Scientist: The target is the polymer-forming cytoskeletal protein from Bacillus: MRFLNLFSRGKTSTFVSGNGKVNINGVTYEGNSITITNNEVLIDGKAVESSVSGVVKVKIEGSPVKVYSDASVEVRGDVLGDVDSGGSVNCGNVKGNVDAGGSVRCGTVGGSVDAGGSVSMRR

The starting minibinder is: DNRRYRLDIFFPASADMEERKREVERVVKENGVKATVSAERGFEGRLKVKIKNLPMPKKIIEAIMKEPFFDEDSGEQSMRLTESQ

Co-folded model of the target and the binder:
Amino acid sequence: MRFLNLFSRGKTSTFVSGNGKVNINGVTYEGNSITITNNEVLIDGKAVESSVSGVVKVKIEGSPVKVYSDASVEVRGDVLGDVDSGGSVNCGNVKGNVDAGGSVRCGTVGGSVDAGGSVSMRR
Amino acid sequence: DNRRYRLDIFFPASADMEERKREVERVVKENGVKATVSAERGFEGRLKVKIKNLPMPKKIIEAIMKEPFFDEDSGEQSMRLTESQ
């Protein structure tokens, strides 16, 4: 296993802001702000009646503003702000910074890139 | 084994960045490990101390867990480990 999330107890494990659809463990959520905290999902600040655990990968359709997750992140589009992932990142252009625990595959980055693994930026 | 890892250590927003960075650097050095330590504020203002190009991650994780600055039961402190490529 190339990614381990050790002692990941407590607060927010995933946060995505901006319009779009977010697929987490096969379940699609839609809203302006999607948060996973202590296995609860909040959409636009409102808790929903679902339970999410063992998040391995987050897939996003659209152009989010901010993406944070303990898991790997895939964005079908550009990120209009920052990406912070505990795993790998695969996305389009990023206006802000990219911080990944693993590797990064993306377009142009307006800020900095900090990866634990390799970085591949498309032209 | 020449595999390298990235270890991220999270502290609450109230934690002092330079103090925690120095404490993590000390642990790495005392265990004879050569790795790069940096720190930054991230999501929700939480302090992230990053150890990059880390060999022998188990040794360092165990050493950090024994330190008084780390409280695994707080709910606001955690670690993430990722293999580098």
């Amino acid at each position: 296993m190339r990614f381990l999330n050790l002692f990941s107890r407590g607060k927010t494990s995933t946060f995505v802001s901006g319009n779009g659809k977010v697929n987490i463990n096969g379940v699609t959520y839609e809203g302006n702000s999607i948060t996973i905290t202590n296995n609860e999902v909040l959409i636009d600040g409102k808790a929903v009646e679902s339970s999410v655990s063992g998040v391995v990968k987050v897939k996003i359709e659209g152009s989010p503003v901010k993406v944070y997750s303990d898991a790997s992140v895939e964005v079908r589009g550009d990120v209009l702000g920052d990406v912070d992932s505990g795993g790998s990142v695969n996305c389009g252009n990023v206006k802000g910074n990219v911080d990944a625990g693993g590797s990064v595959r993306c377009g142009t980055v307006g800020g900095s890139v900090d990866a634990g693994g390799s970085v591949s930026m498309r032209r | 084994d020449n595999r390298r890892y990235r270890l991220d250590i999270f502290f609450p927003a109230s934690a002092d960045m330079e103090e925690r960075k120095r404490e993590v650097e000390r642990v790495v050095k005392e265990n004879g490990v050569k790795a790069t330590v940096s720190a930054e504020r991230g999501f929700e203002g939480r302090l992230k101390v990053k150890i990059k190009n880390l060999p022998m991650p188990k040794k360092i994780i165990e050493a950090i867990m024994k330190e008084p600055f780390f409280d695994e039961d707080s709910g606001e402190q955690s670690m993430r480990l990722t293999e580098s490529q």

Colleague: All structures and binding effects here are computed, not measured.

Scientist: What's the verdict on the binder substitutions K48R, K50A and E83S?

Colleague: Unfavourable, with much weaker predicted binding. In the parent, our best design so far, K48 forms salt bridges with target D84 and D99, K50 with D99 and D114, and E83 pairs its backbone with target R2. The variant has no reliable placement. Losing K50's charge is a plausible cause, though not isolated here.

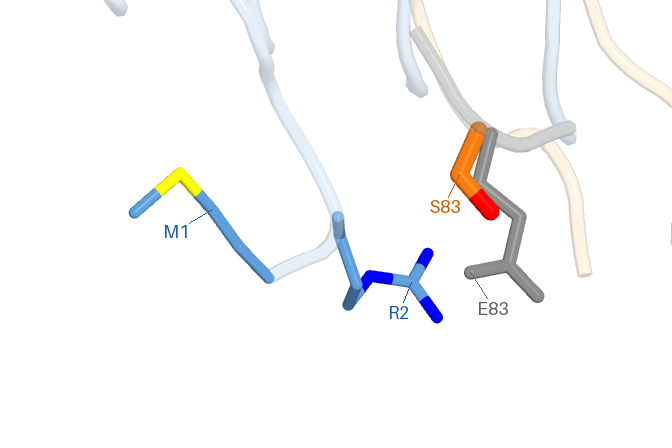
E83S near target M1 and R2, overlaid on the parent's pose, with the old side chain gray, the new orange and target residues blue. These views use one predicted model apiece and draw its polar contacts as dashes; a bond that most other predictions lack is treated as absent in the text.

Scientist: Is binding gained or reduced with K50S alone?

Colleague: Sharply reduced, the prediction says. Serine is short and neutral, so it cannot replace lysine's salt bridges to target D99 and D114. No convincing complex forms, suggesting that those bridges help anchor the binder's third strand.

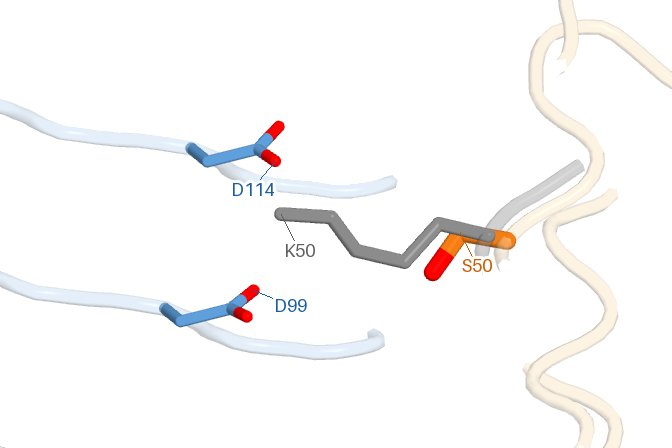
K50S overlaid on the parent's pose, with target D99 and D114.

Scientist: What happens to affinity when E44R and R80K are introduced?

Colleague: Predicted affinity falls steeply. Loop residue E44 only grazes target T12, but R80, on the fourth strand, bridges target D70 and D84 and hydrogen-bonds to the S69 backbone. Lysine keeps the charge without arginine's broad hydrogen-bonding head. That might explain the uncertain docking, although E44R could contribute.

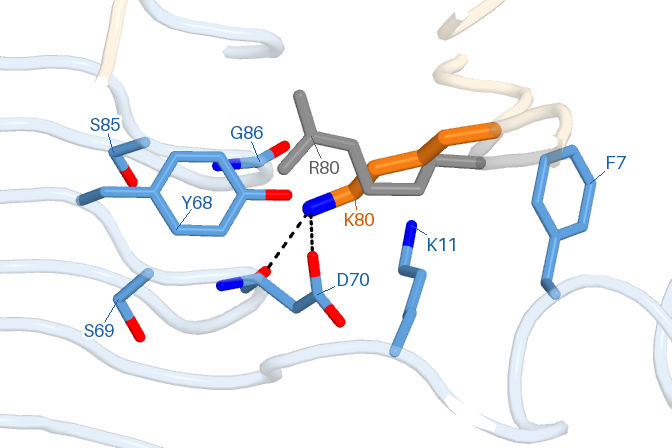
R80K with target Y68, S69, D70 and G86.

Scientist: What's the verdict on K50R, S74G and M79F?

Colleague: Strongly unfavourable for modelled binding. Parent S74 has no lasting contact, while M79 pairs its backbone with target L6 and rests against F7. The variant finds no settled position. Bulkier side chains at 50 or 79 may fit poorly, but their effects can't be separated.

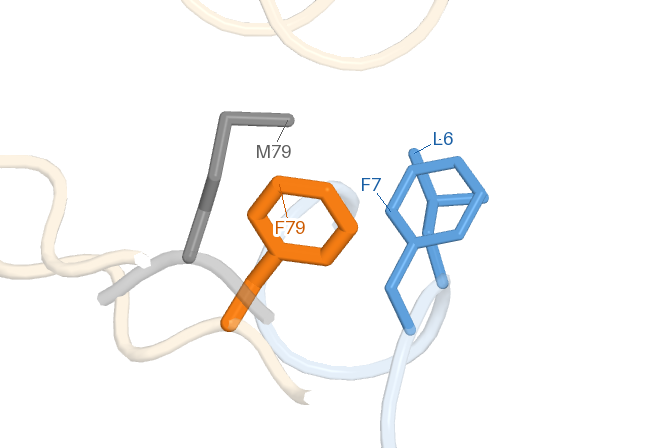
M79F with target L6 and F7.

Scientist: Is binding gained or reduced with E44Y, K50E and G75D?

Colleague: Greatly reduced, by prediction. Binder E44 and G75 only brush the target, whereas K50E puts a negative charge where lysine paired with target D99 and D114. Repulsion is a likely reason why no dependable arrangement emerges.

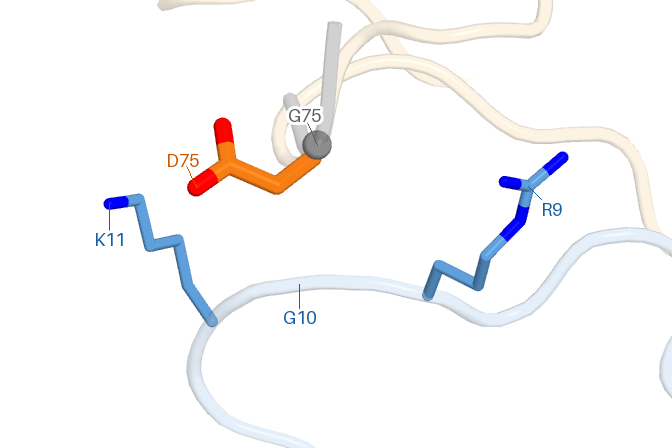
G75D overlaid on the parent's pose, with target R9, G10 and K11.

Scientist: What happens to affinity with F10K?

Colleague: It's predicted to fall. F10, on the first strand, scarcely reaches target Y68, so its contacts don't explain why the docking becomes uncertain. A charge replacing an aromatic ring might disturb the binder's own packing.

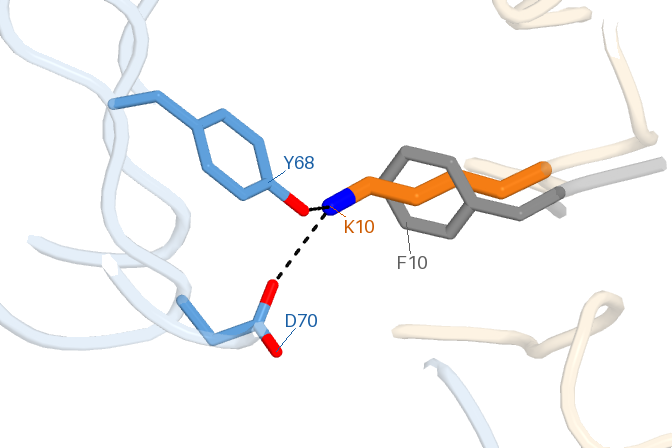
F10K with target Y68 and D70.

Scientist: What's the verdict on E72R?

Colleague: Favourable: predicted binding improves, and this becomes the parent. The loop glutamate only skims target F7 and R9, whereas arginine lies against F7. Elsewhere, binder M79 gains packing with target L6, and R80 loses its hydrogen bond to target S69. A long, positive side chain plausibly suits the aromatic ring better.

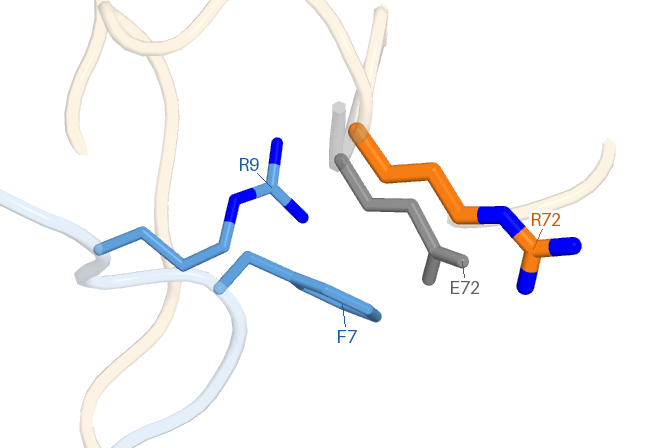
E72R with target F7 and R9.

Scientist: Is binding gained or reduced with R3Q, R6H and R80K?

Colleague: Computed binding is much reduced. R3Q removes a positive charge near target R2, which might help. But binder R6 bridges target D99 and hydrogen-bonds to the A100 backbone, a difficult job for shorter, mostly neutral histidine. Both steps containing R80K lack a trustworthy complex, though neither isolates it.

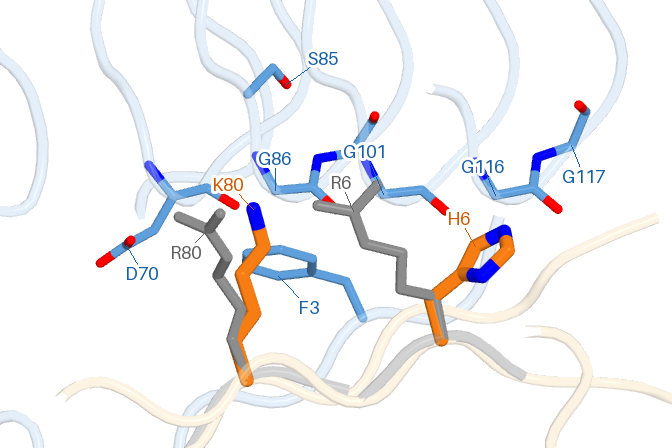
R80K and R6H overlaid on the parent's pose, with target D70, G86, G101 and G116.

Scientist: What happens to affinity when R72Q is introduced?

Colleague: Expected affinity falls. Glutamine doesn't maintain arginine's contact with target F7, supporting the idea that this contact is useful.

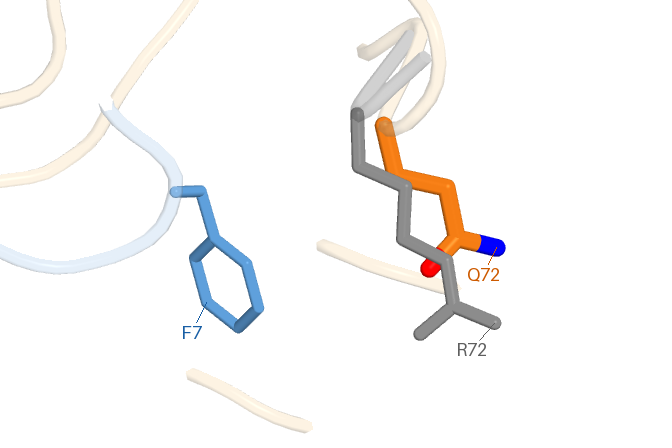
R72Q with target F7.

Scientist: What's the verdict on K48R, K50R and R72E?

Colleague: Unfavourable, with far weaker predicted binding. Restoring E72 gives up the side chain that meets target F7, yet the starting design docks with glutamate there, and this variant has no clear placement. I infer that target D84, D99 and D114 prefer lysine's shape at one or both strand positions, so charge alone may not suffice.

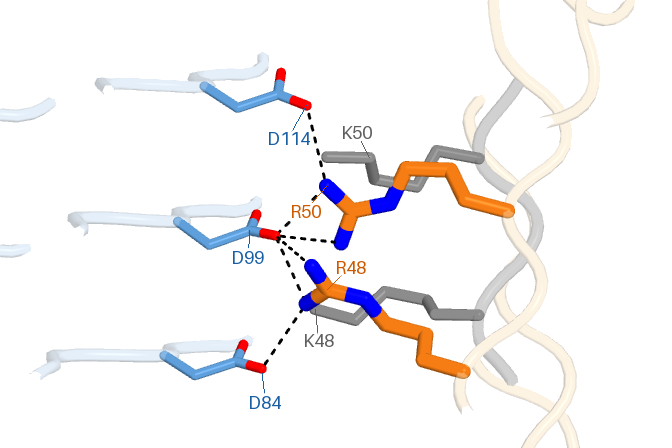
K48R and K50R with target D84, D99 and D114.

Scientist: Is binding gained or reduced with M56F and R72P?

Colleague: Reduced, in the prediction. Neither residue at binder position 56 engages the target consistently, and proline at 72 loses the packing against target F7. That resembles R72Q, although proline could also constrain the loop and M56F could act indirectly.

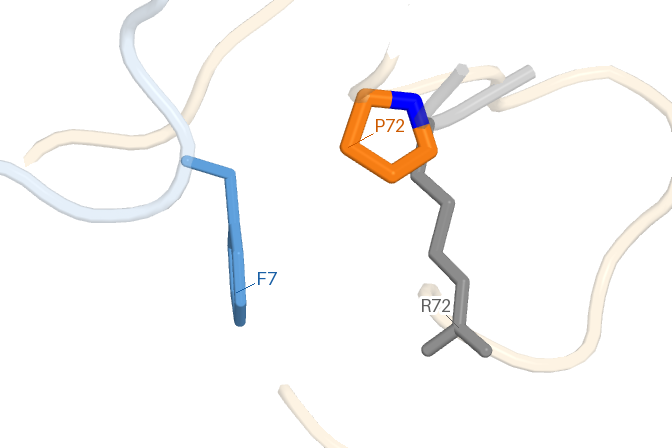
R72P with target F7.

Scientist: What happens to affinity with Q77N and L81M?

Colleague: Modelled affinity rises, and both join R72 in the parent. Binder position 77 just grazes target F7 either way. M81 keeps the backbone hydrogen bond to target L4 and adds packing against it, which leucine lacks in the preceding parent. Flexible methionine may fit this hydrophobic spot better, though the pair is only assessed together.

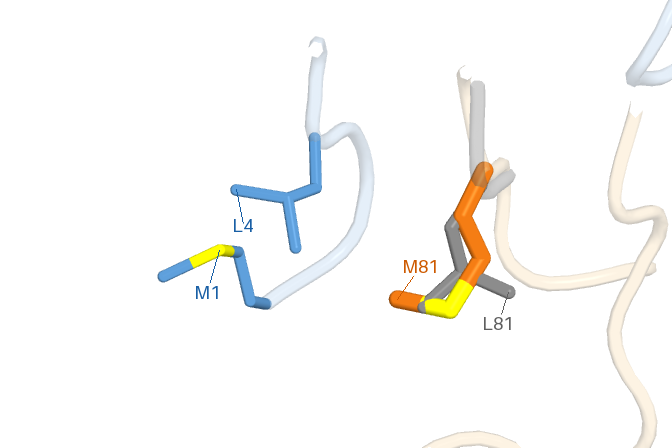
L81M with target M1 and L4.

Scientist: What's the verdict on R4K, E40R and F43G?

Colleague: Very unfavourable for predicted binding. Binder position 4 stays disengaged, and R40 makes only glancing contact around target D99. Glycine removes the second-strand ring that covers target T12, F15, K66 and Y68. It gains backbone hydrogen bonds to target K66 and D84, and binder E44 and G75 gain contacts, but these probably can't replace the aromatic packing. Binder S78 also leaves target F7.

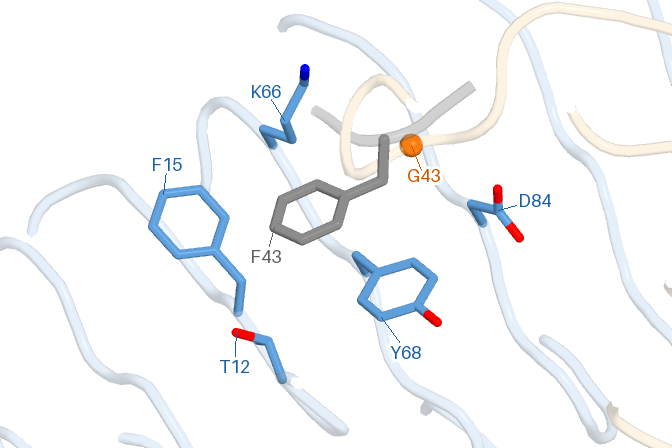
F43G with target T12, F15, K66, Y68 and D84.

Scientist: Is binding gained or reduced with R6Y and M79E?

Colleague: Heavily reduced, as computed. Tyrosine cannot reproduce R6's salt bridge to target D99, and glutamate brings charge where methionine lies against hydrophobic target L6 and F7. Either could explain why the complex is poorly defined.

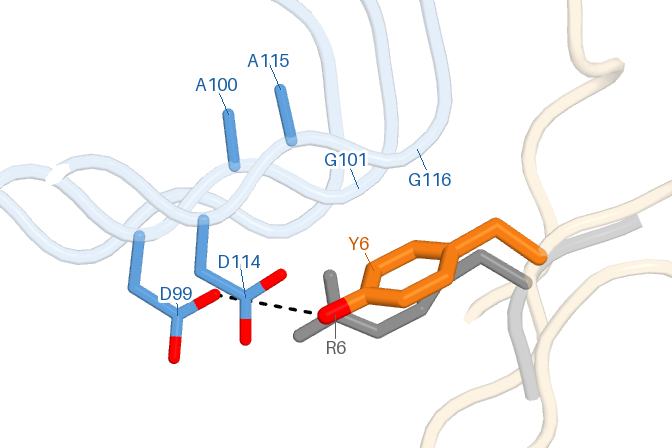
R6Y with target D99, A100, G101 and G116.

Scientist: What happens to affinity when V27I, E40K and R72K are introduced?

Colleague: Predicted affinity rises, and all three enter the parent. E40 holds a negative charge near target D99, whereas K40 forms a salt bridge with it. K72 lies against target F7, which R72 no longer holds steadily in the preceding parent, and binder R80 gains packing with target F3. Helix position 27 has no stable target contact either way. Turning repulsion into attraction is an appealing explanation, but it isn't isolated.

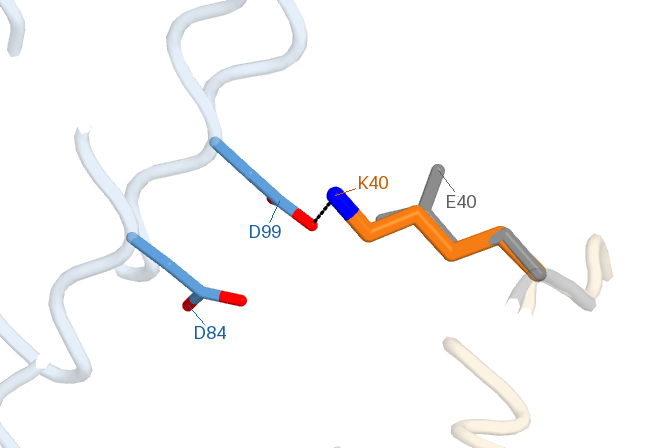
E40K with target D84 and D99.

Scientist: What's the verdict on R6T and I61F?

Colleague: Unfavourable, with weaker binding expected. Threonine hydrogen-bonds to the target G101 backbone but loses arginine's contacts with D99, A100 and G116. Helix position 61 loses its faint touch on target L4 and L6. Binder K50 also trades its D114 salt bridge for other contacts, while S78 and R80 lose some packing. Poorer charge pairing may underlie the decline.

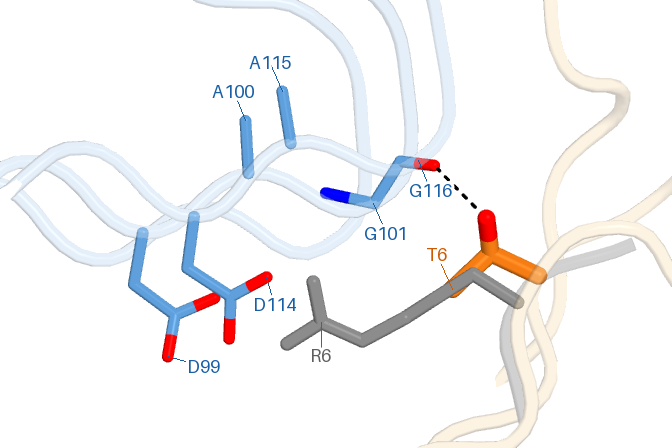
R6T with target D99, A100, G101 and D114.

Scientist: Which design is best overall?

Colleague: The one carrying V27I, E40K, E72K, Q77N and L81M. Its interface is confidently modelled, and it's predicted to bind far better than the start: DNRRYRLDIFFPASADMEERKREVERIVKENGVKATVSAKRGFEGRLKVKIKNLPMPKKIIEAIMKEPFFDKDSGENSMRMTESQ

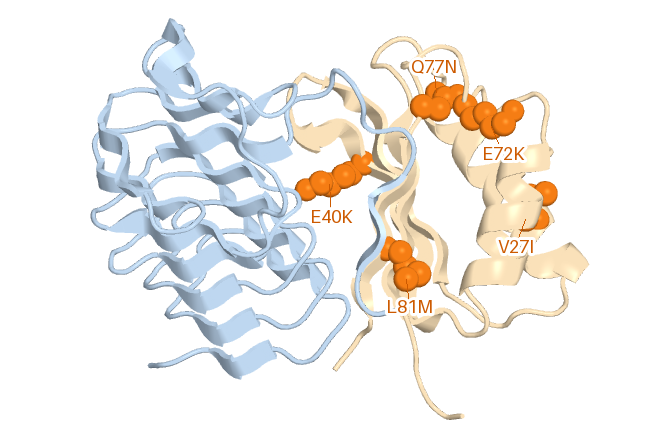
The final complex, with the target pale blue, the binder pale orange and side chains differing from the start as orange spheres.

Scientist: So what does this target want from a binder?

Colleague: The predictions favour positive side chains facing target D70, D84, D99 and D114: arginine at binder positions 6 and 80, and lysine at 40, 48, 50 and 52. Among these, only K50 is probed alone.

They also favour an aromatic ring at 43 against target F15 and Y68, and a long, positive side chain at 72 beside target F7. Binder residues 79, 81 and 83 pair their backbones with target L6, L4 and R2, with hydrophobic methionine apparently suiting 79 and 81.

They argue against acidic residues beside the aspartates, shortening the basic side chains, or removing the rings at 10 and 43. Nor should lysine and arginine be assumed interchangeable: every variant swapping them at 48, 50 or 80 is predicted to bind far worse, although each carries other substitutions too.